Substitutions in a minibinder against a Flavobacterium DUF4625 protein

A phenylalanine on one strand of the target offers a binder both an aromatic ring to lean on and a backbone to pair with. The target is a DUF4625 domain-containing protein from Flavobacterium, and the design is a 71-residue minibinder.

Target sequence: MKRRMKNFIIILSMFFALNSCTVGSDSDREFILLPVEEVEMPPSYTVGNLSIIKIKYKRPTDCHIFNGFFTNYESSNIYNKVVAIRTVKLNNSNCLADESMFTVDYEFKPTEPGTYTFKFWLGPDANGTDQYETHEVEVL

Starting binder: ETLEVDARESEDFVFFRIRFKGEVNELALLKDEDSQRLSIDAPDGTYRVTITLLDKDDPSQYFDATLERIQ

Structure prediction before any mutation:
């Protein structure tokens, strides 16, 4: 039966209800991933040298506080890096919208030479599909 | 220049406001995390601030903040 496809409108409504349920179940543990707005990649990379990748993002409110980078935890493939901004949202009724751009630095100190692929998360598109800004860099 | 760090806590988190060389940065840690770091771009270079929690029962009063120039 598919009449389940006709209930797609219900699924969209449940999206808001699911957000309400998850928010109400934890104390103040709410992790919010934010998309990368801009990336500045260094021009060259060398094994054993620290490279600073400058990442800019915007936060929905001044209650979204940076808590490090979200990255892929597939340690078996050091050549593929997925990067997003992880924040903690303060449980505060007085959060103000924030239009500012913030810079955070991603430290990259490779131990092996080769071609590394960075995928910086841009958030979902209109269909809910995750989008990425992809950069390939050569580490010598 | 002086590294100034203000801390406040909620039930599960500790929130830091870090001021250094005219830059203001904010960083959150889970109370059961050991440490977290943040890089600050200043006119004379890039610095790493590392926050280490020393007492999970009172982390806003008992933490360590270190500063290291990295570029």
């Amino acid at each position: 039966m598919k009449r389940r496809m006709k209930n797609f409108i219900i699924i969209l409504s449940m999206f808001f209800a699911l957000n309400s349920c998850t928010v109400g179940s934890d104390s103040d543990r709410e992790f919010i991933l934010l998309p990368v707005e801009e990336v500045e990649m260094p021009p060259s990379y060398t094994v054993g040298n620290l490279s600073i990748i400058k990442i800019k993002y915007k936060r929905p409110t001044d209650c979204h506080i940076f808590n490090g980078f979200f990255t892929n935890y597939e340690s078996s493939n050091i050549y593929n890096k997925v990067v997003a901004i992880r924040t903690v949202k303060l449980n505060n009724s007085n959060c103000l919208a924030d239009e500012s751009m913030f810079t955070v630095d991603y430290e990259f100190k490779p131990t092996e030479p080769g071609t590394y692929t960075f995928k910086f998360w841009l958030g979902p598109d209109a269909n809910g599909t995750d989008q990425y800004e992809t950069h390939e860099v050569e580490v010598l | 220049e002086t590294l100034e760090v203000d801390a406040r806590e909620s039930e599960d988190f500790v929130f830091f406001r870090i001021r250094f060389k005219g830059e203001v940065n904010e960083l959150a840690l889970l109370k059961d995390e050991d440490s977290q770091r943040l890089s600050i771009d200043a006119p004379d270079g890039t610095y790493r601030v590392t926050i280490t929690l020393l007492d999970k029962d009172d982390p806003s009063q008992y933490f360590d903040a270190t500063l290291e120039r990295i570029q």

That phenylalanine, target F66, meets the side chains of binder L27 and L38 and hydrogen-bonds to the backbone of binder A28. All structures and outcomes here come from computation rather than measurement. Each trial modifies the baseline, meaning the best design so far.

Trial 1 is E11K, and its predicted affinity is higher than the baseline's. In a binder loop, E11 rests against target S27. The pose shifts, and K11 lies against target D28 with a backbone hydrogen bond, while binder D12 also settles against D28. Removing a negative charge beside this acidic stretch plausibly helps. E11K is carried forward.

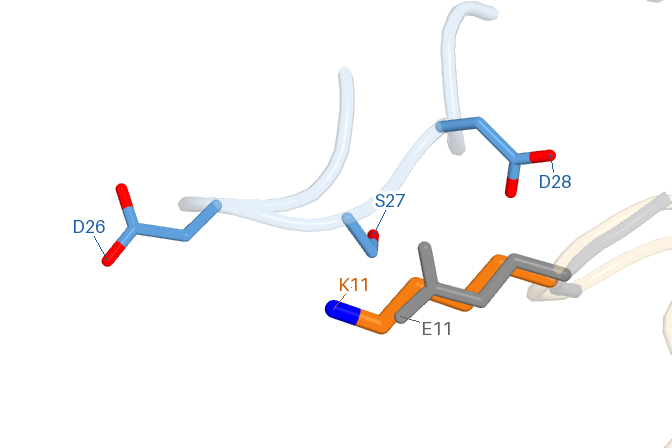
E11K near target D26, S27 and D28, with the old side chain gray, the new one orange and target residues blue. Each close-up shows one of several predicted models, with close polar atoms joined by dashes; only those that persist from model to model count as bonds in the text.

Trial 2, L29N, is predicted to be strongly detrimental to binding. Binder L29, in strand 3, only grazes target N67, yet the variant cannot be placed reliably on the target. The contacts do not explain this; perhaps the leucine supports the binder's own fold. L29 stays.

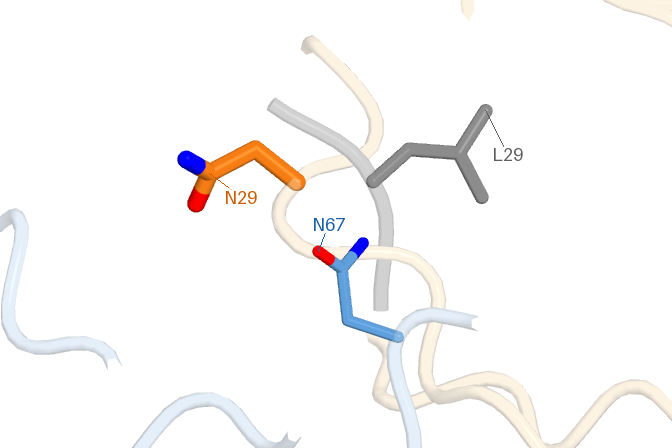
L29N laid onto the baseline pose, beside target N67.

Trial 3 makes K11A/F15Y, which one would expect to bind more weakly than the baseline. Binder A11 loses the hydrogen bond and most of the packing with target D28. In strand 2, Y15 covers target I65, V88 and L90 as F15 does. The visible loss is in the loop, though a hydroxyl on a nonpolar patch could also cost something. Neither substitution is kept.

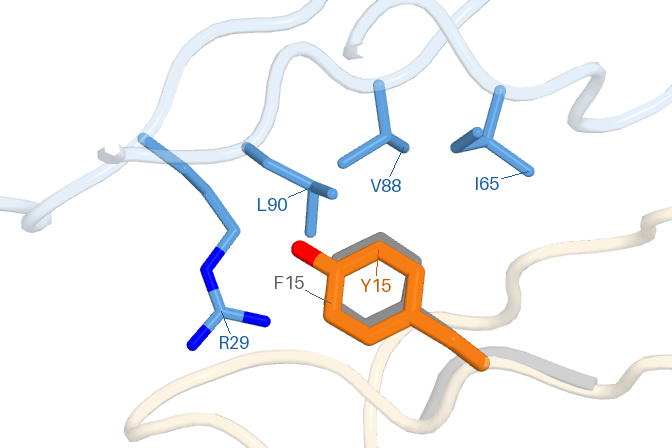
F15Y with target R29, I65, V88 and L90.

In trial 4, with F13V in place, the modelled binder falls far short of the baseline. Binder F13, in strand 2, spans target D28, R29, F31 and V88, and the valine variant finds no dependable pose. A short, branched side chain probably cannot bridge that surface. F13 stays.

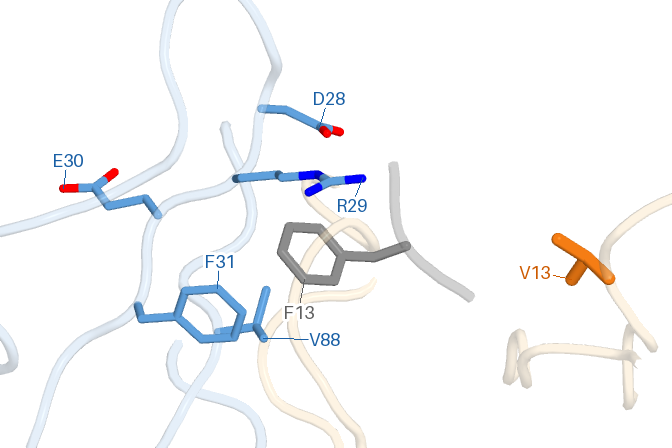
F13V laid onto the baseline pose, among target D28, R29, F31 and V88.

Trial 5 grafts S10Y/N25Q onto the baseline and greatly improves its predicted grip. Binder loop position 10 trades a hydrogen bond to target D28 for packing against L90. In strand 3, where N25 has no steady contact, the longer Q25 hydrogen-bonds to the backbone of target T103. Binder F13 also exchanges target F31 for L90. Nonpolar burial and added reach may both contribute, and the pair is carried forward.

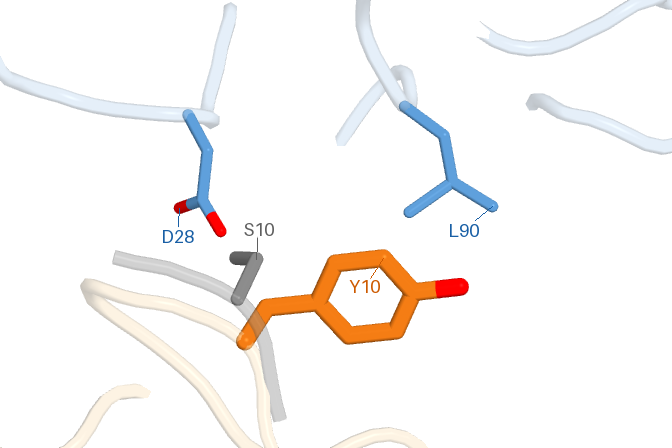
S10Y with target D28 and L90.

Trial 6 is R48K, and predicted affinity is lower than the baseline's. Either side chain, projecting from binder strand 5, forms a salt bridge with target E107, so the contacts give no clear reason. The pose shifts, suggesting that arginine's reach or shape matters beyond its charge. R48 stays.

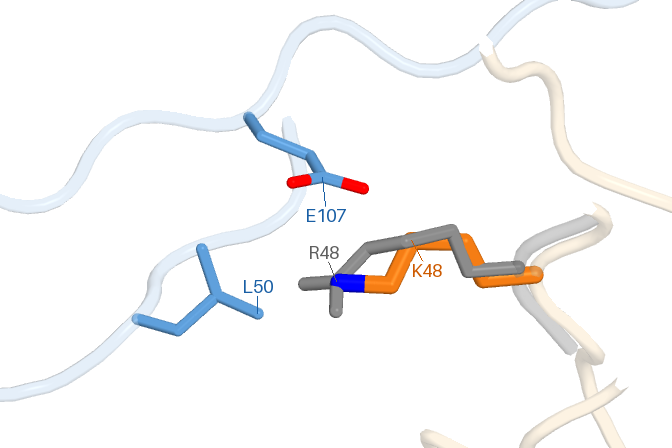
R48K with target L50 and E107.

Trial 7, T2K/D41S, is computed to be detrimental to binding. Binder loop position 2 has no lasting target contact in either form. In strand 4, D41 forms a salt bridge with target K54, whereas S41 holds nothing steadily. The pose moves and binder L38 leaves target F66. The lost bridge is a likely cause, though this pair cannot isolate it. Both substitutions are dropped.

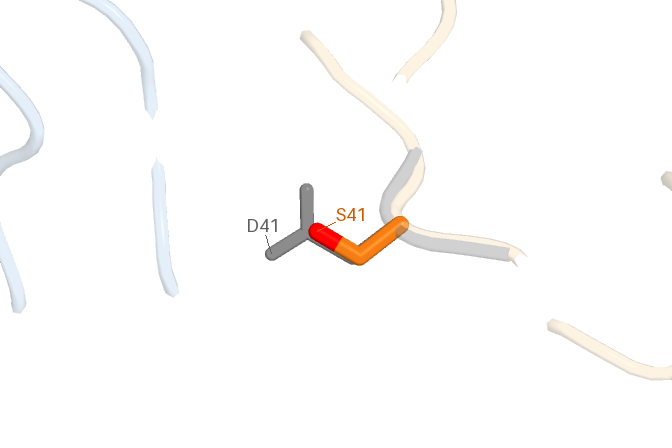
D41S, with the old binder laid onto the new pose.

Trial 8 makes D41S alone, and one would expect weaker binding than the baseline's. Serine hydrogen-bonds to target K54 and D105 and removes the like charge beside D105, but the salt bridge goes and binder L38 again leaves target F66. Pairing with K54 seems worth more than relief from the nearby repulsion. D41 stays.

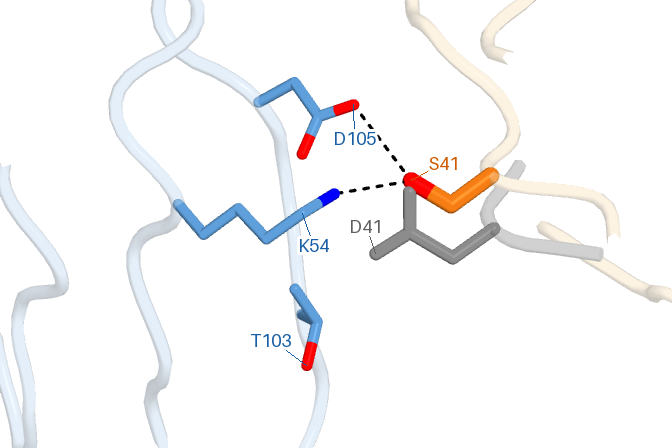
D41S with target K54, T103 and D105.

In trial 9, with E33L/Q71Y in place, the binder is predicted to underperform the baseline badly. Binder loop residue E33 hydrogen-bonds to target N67 and forms a salt bridge with R86, while the terminal Q71 rests on target I52. The variant has no trustworthy pose. Leucine cannot make those polar contacts, but the bulkier tyrosine may share the blame. Neither is kept.

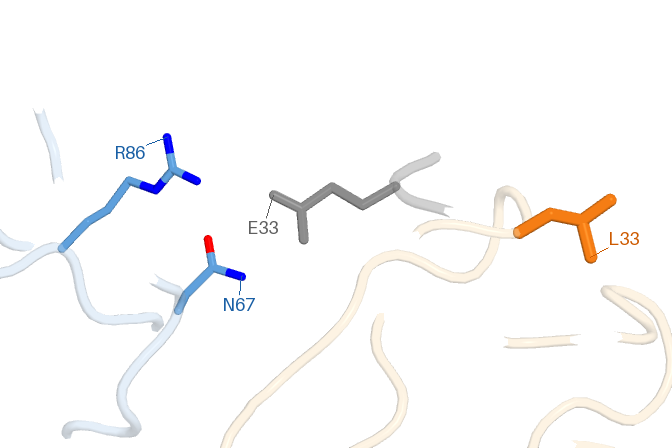
E33L laid onto the baseline pose, near target N67 and R86.

Trial 10 grafts L29A/E33M onto the baseline and sharply loosens its modelled grip. Binder A29 skims target N67 as leucine does, but M33 gives up target N67 and R86, and binder L27 comes off target F66. Both the missing charge and weaker support for strand 3 could matter. The baseline stands.

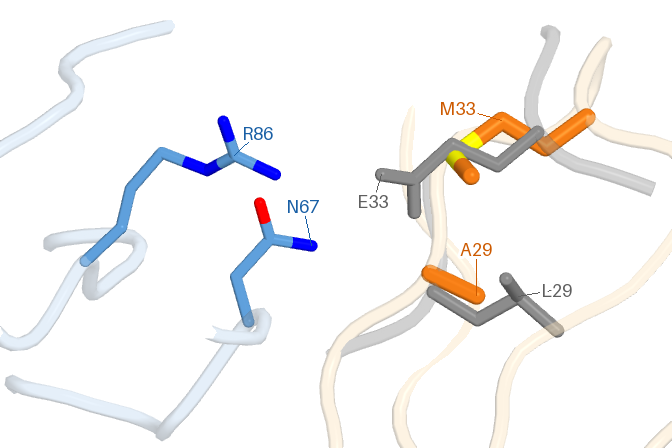
E33M and L29A with target N67 and R86.

Trial 11 is A28Y, and predicted affinity is far lower than the baseline's. Binder A28, in strand 3, nestles against target I65 and V88, with backbone hydrogen bonds to F66 and N67. No convincing complex emerges with tyrosine, probably because its ring cannot fit where the backbones come so close. A28 stays.

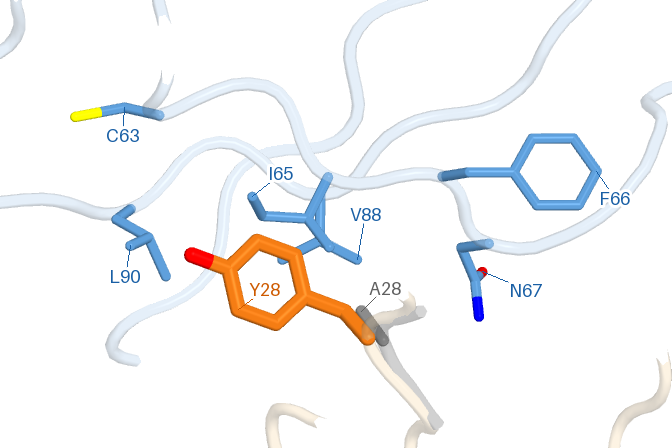
A28Y laid onto the baseline pose, among target I65, F66, N67 and V88.

Trial 12, R37K/I70Y, is detrimental to predicted binding. In binder strand 4, K37 keeps the salt bridge to target E107. In strand 6, I70 only brushes target L50, I52 and E107, while Y70 packs against I52. However, binder Q71 loses target I52 and binder L38 loses target F66, so the new packing may come at the expense of the old. Both substitutions are dropped.

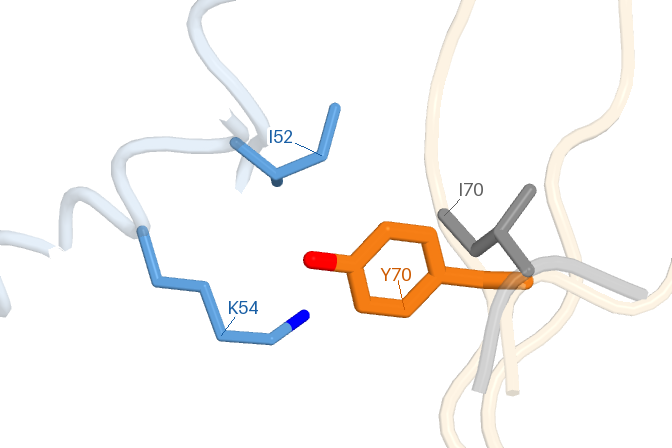
I70Y near target I52 and K54, with the old binder laid onto the new pose.

Trial 13 makes E26R/E33D, which one would expect to bind far more weakly than the baseline. Binder E26, in strand 3, forms a salt bridge with target R59. R26 reaches the backbone of target D62 but puts a positive charge beside R59. The shorter D33 loses target R86 and scarcely reaches N67, and in the shifted pose binder Q25 loses target T103. Charge reversal and lost reach are both plausible causes. Neither substitution is kept.

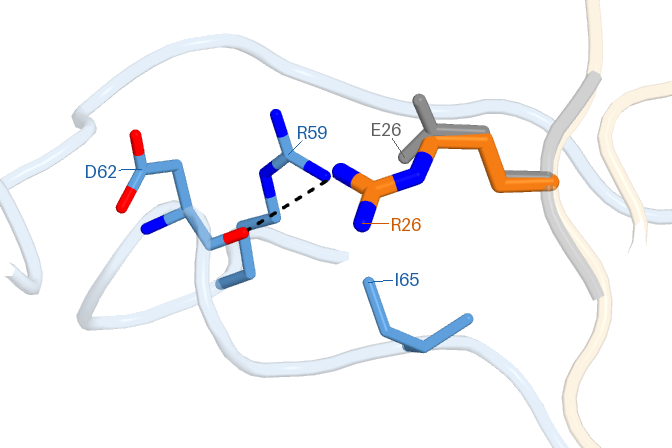
E26R near target R59, D62 and I65, with the old binder laid onto the new pose.

In trial 14, with E26F/D32S in place, the modelled binder trails the baseline by a wide margin. Its placement on the target is uncertain. Binder loop residue D32 has only a glancing contact with target R29, so suspicion falls on phenylalanine's inability to pair with target R59, though the effects are not separated. The baseline stands.

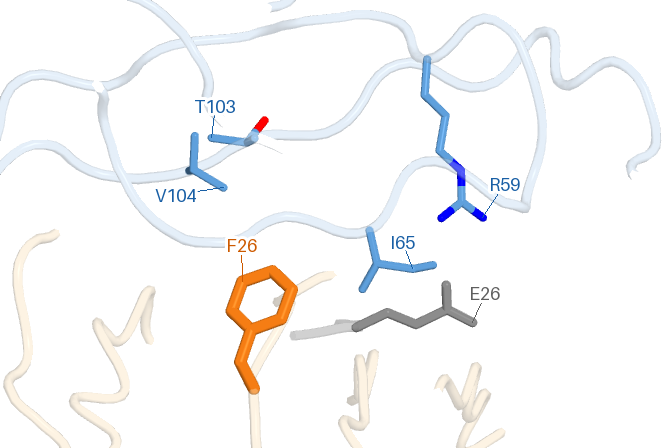
E26F laid onto the baseline pose, near target R59, I65, T103 and V104.

Trial 15 grafts L38I/T46V onto the baseline and improves its predicted grip. In binder strand 4, I38 keeps target F66 and adds V104. Position 46, in strand 5, remains at the fringe of target K54 and D105. The pose shifts, bringing binder I70 against target E107. Isoleucine may fit the nonpolar patch better, and valine may help steady the sheet. Both are carried forward.

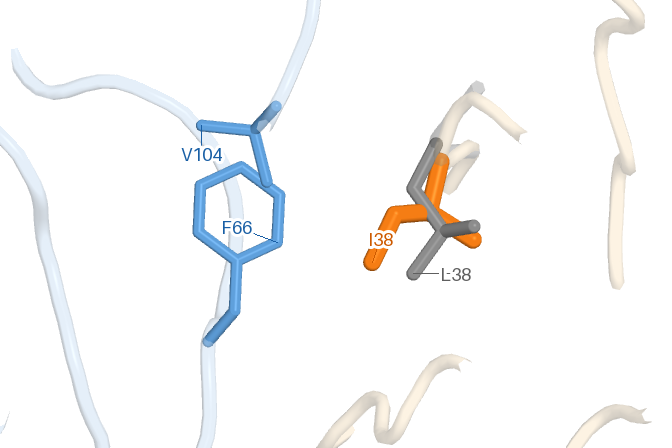
L38I near target F66 and V104, with the old binder laid onto the new pose.

Trial 16 is V46Y/L67F, and predicted affinity is far lower than the baseline's. Binder Y46 now leans on target K54, while F67, in strand 6, loses a faint contact with target I10. The pose shifts, breaking the bridge from binder E33 to target R86 and the packing of binder D12 on target R29. Added bulk may push the binder out of position. Neither substitution is kept.

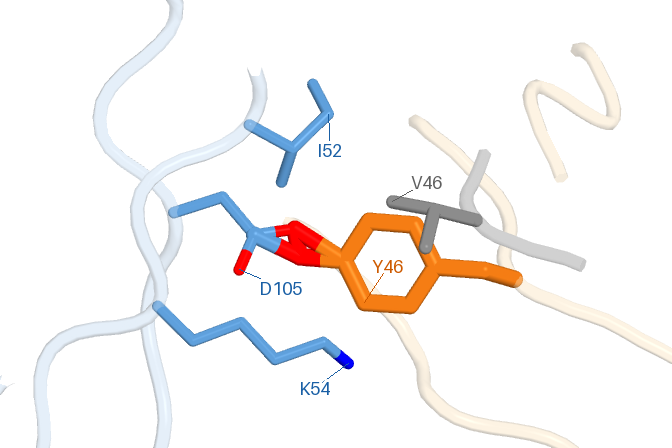
V46Y with target I52, K54 and D105.

The best design overall comes from trial 15. It carries S10Y/E11K/N25Q/L38I/T46V and has a confidently modelled interface, with predicted binding far better than at the start.

Final binder: ETLEVDAREYKDFVFFRIRFKGEVQELALLKDEDSQRISIDAPDGVYRVTITLLDKDDPSQYFDATLERIQ

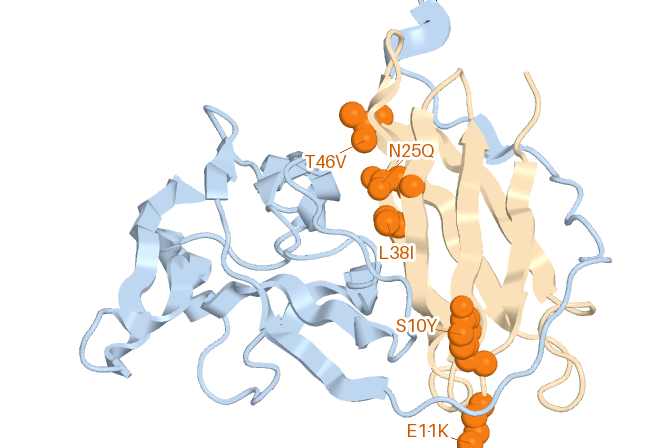
The final complex, with the target pale blue, the binder pale orange and side chains that differ from the start as orange spheres.

The predictions favor a binder that pairs its backbone with target F66 through a small residue, A28, surrounded by nonpolar packing. Binder L27 and I38 cover target F66, with I38 also reaching V104, and the aromatic Y10, F13 and F15 share the target patch of I65, V88 and L90. Leucine is favored at binder position 29, and lysine over glutamate at 11, although neither has a steady contact in the final model.

Around this core, the predictions favor complementary charges with enough reach: binder E26 for target R59, E33 for target R86, D41 for target K54, and R37 and R48 for target E107. Binder Q25 adds a hydrogen bond to the target backbone. Among these polar positions, only 41 and 48 are tested alone. The predictions argue against bulk at binder position 28, shrinking F13, making position 29 polar, and removing or reshaping the salt-bridging side chains. Less certainly, since those substitutions come in pairs, they also disfavor new aromatic rings at 46, 67, 70 and 71.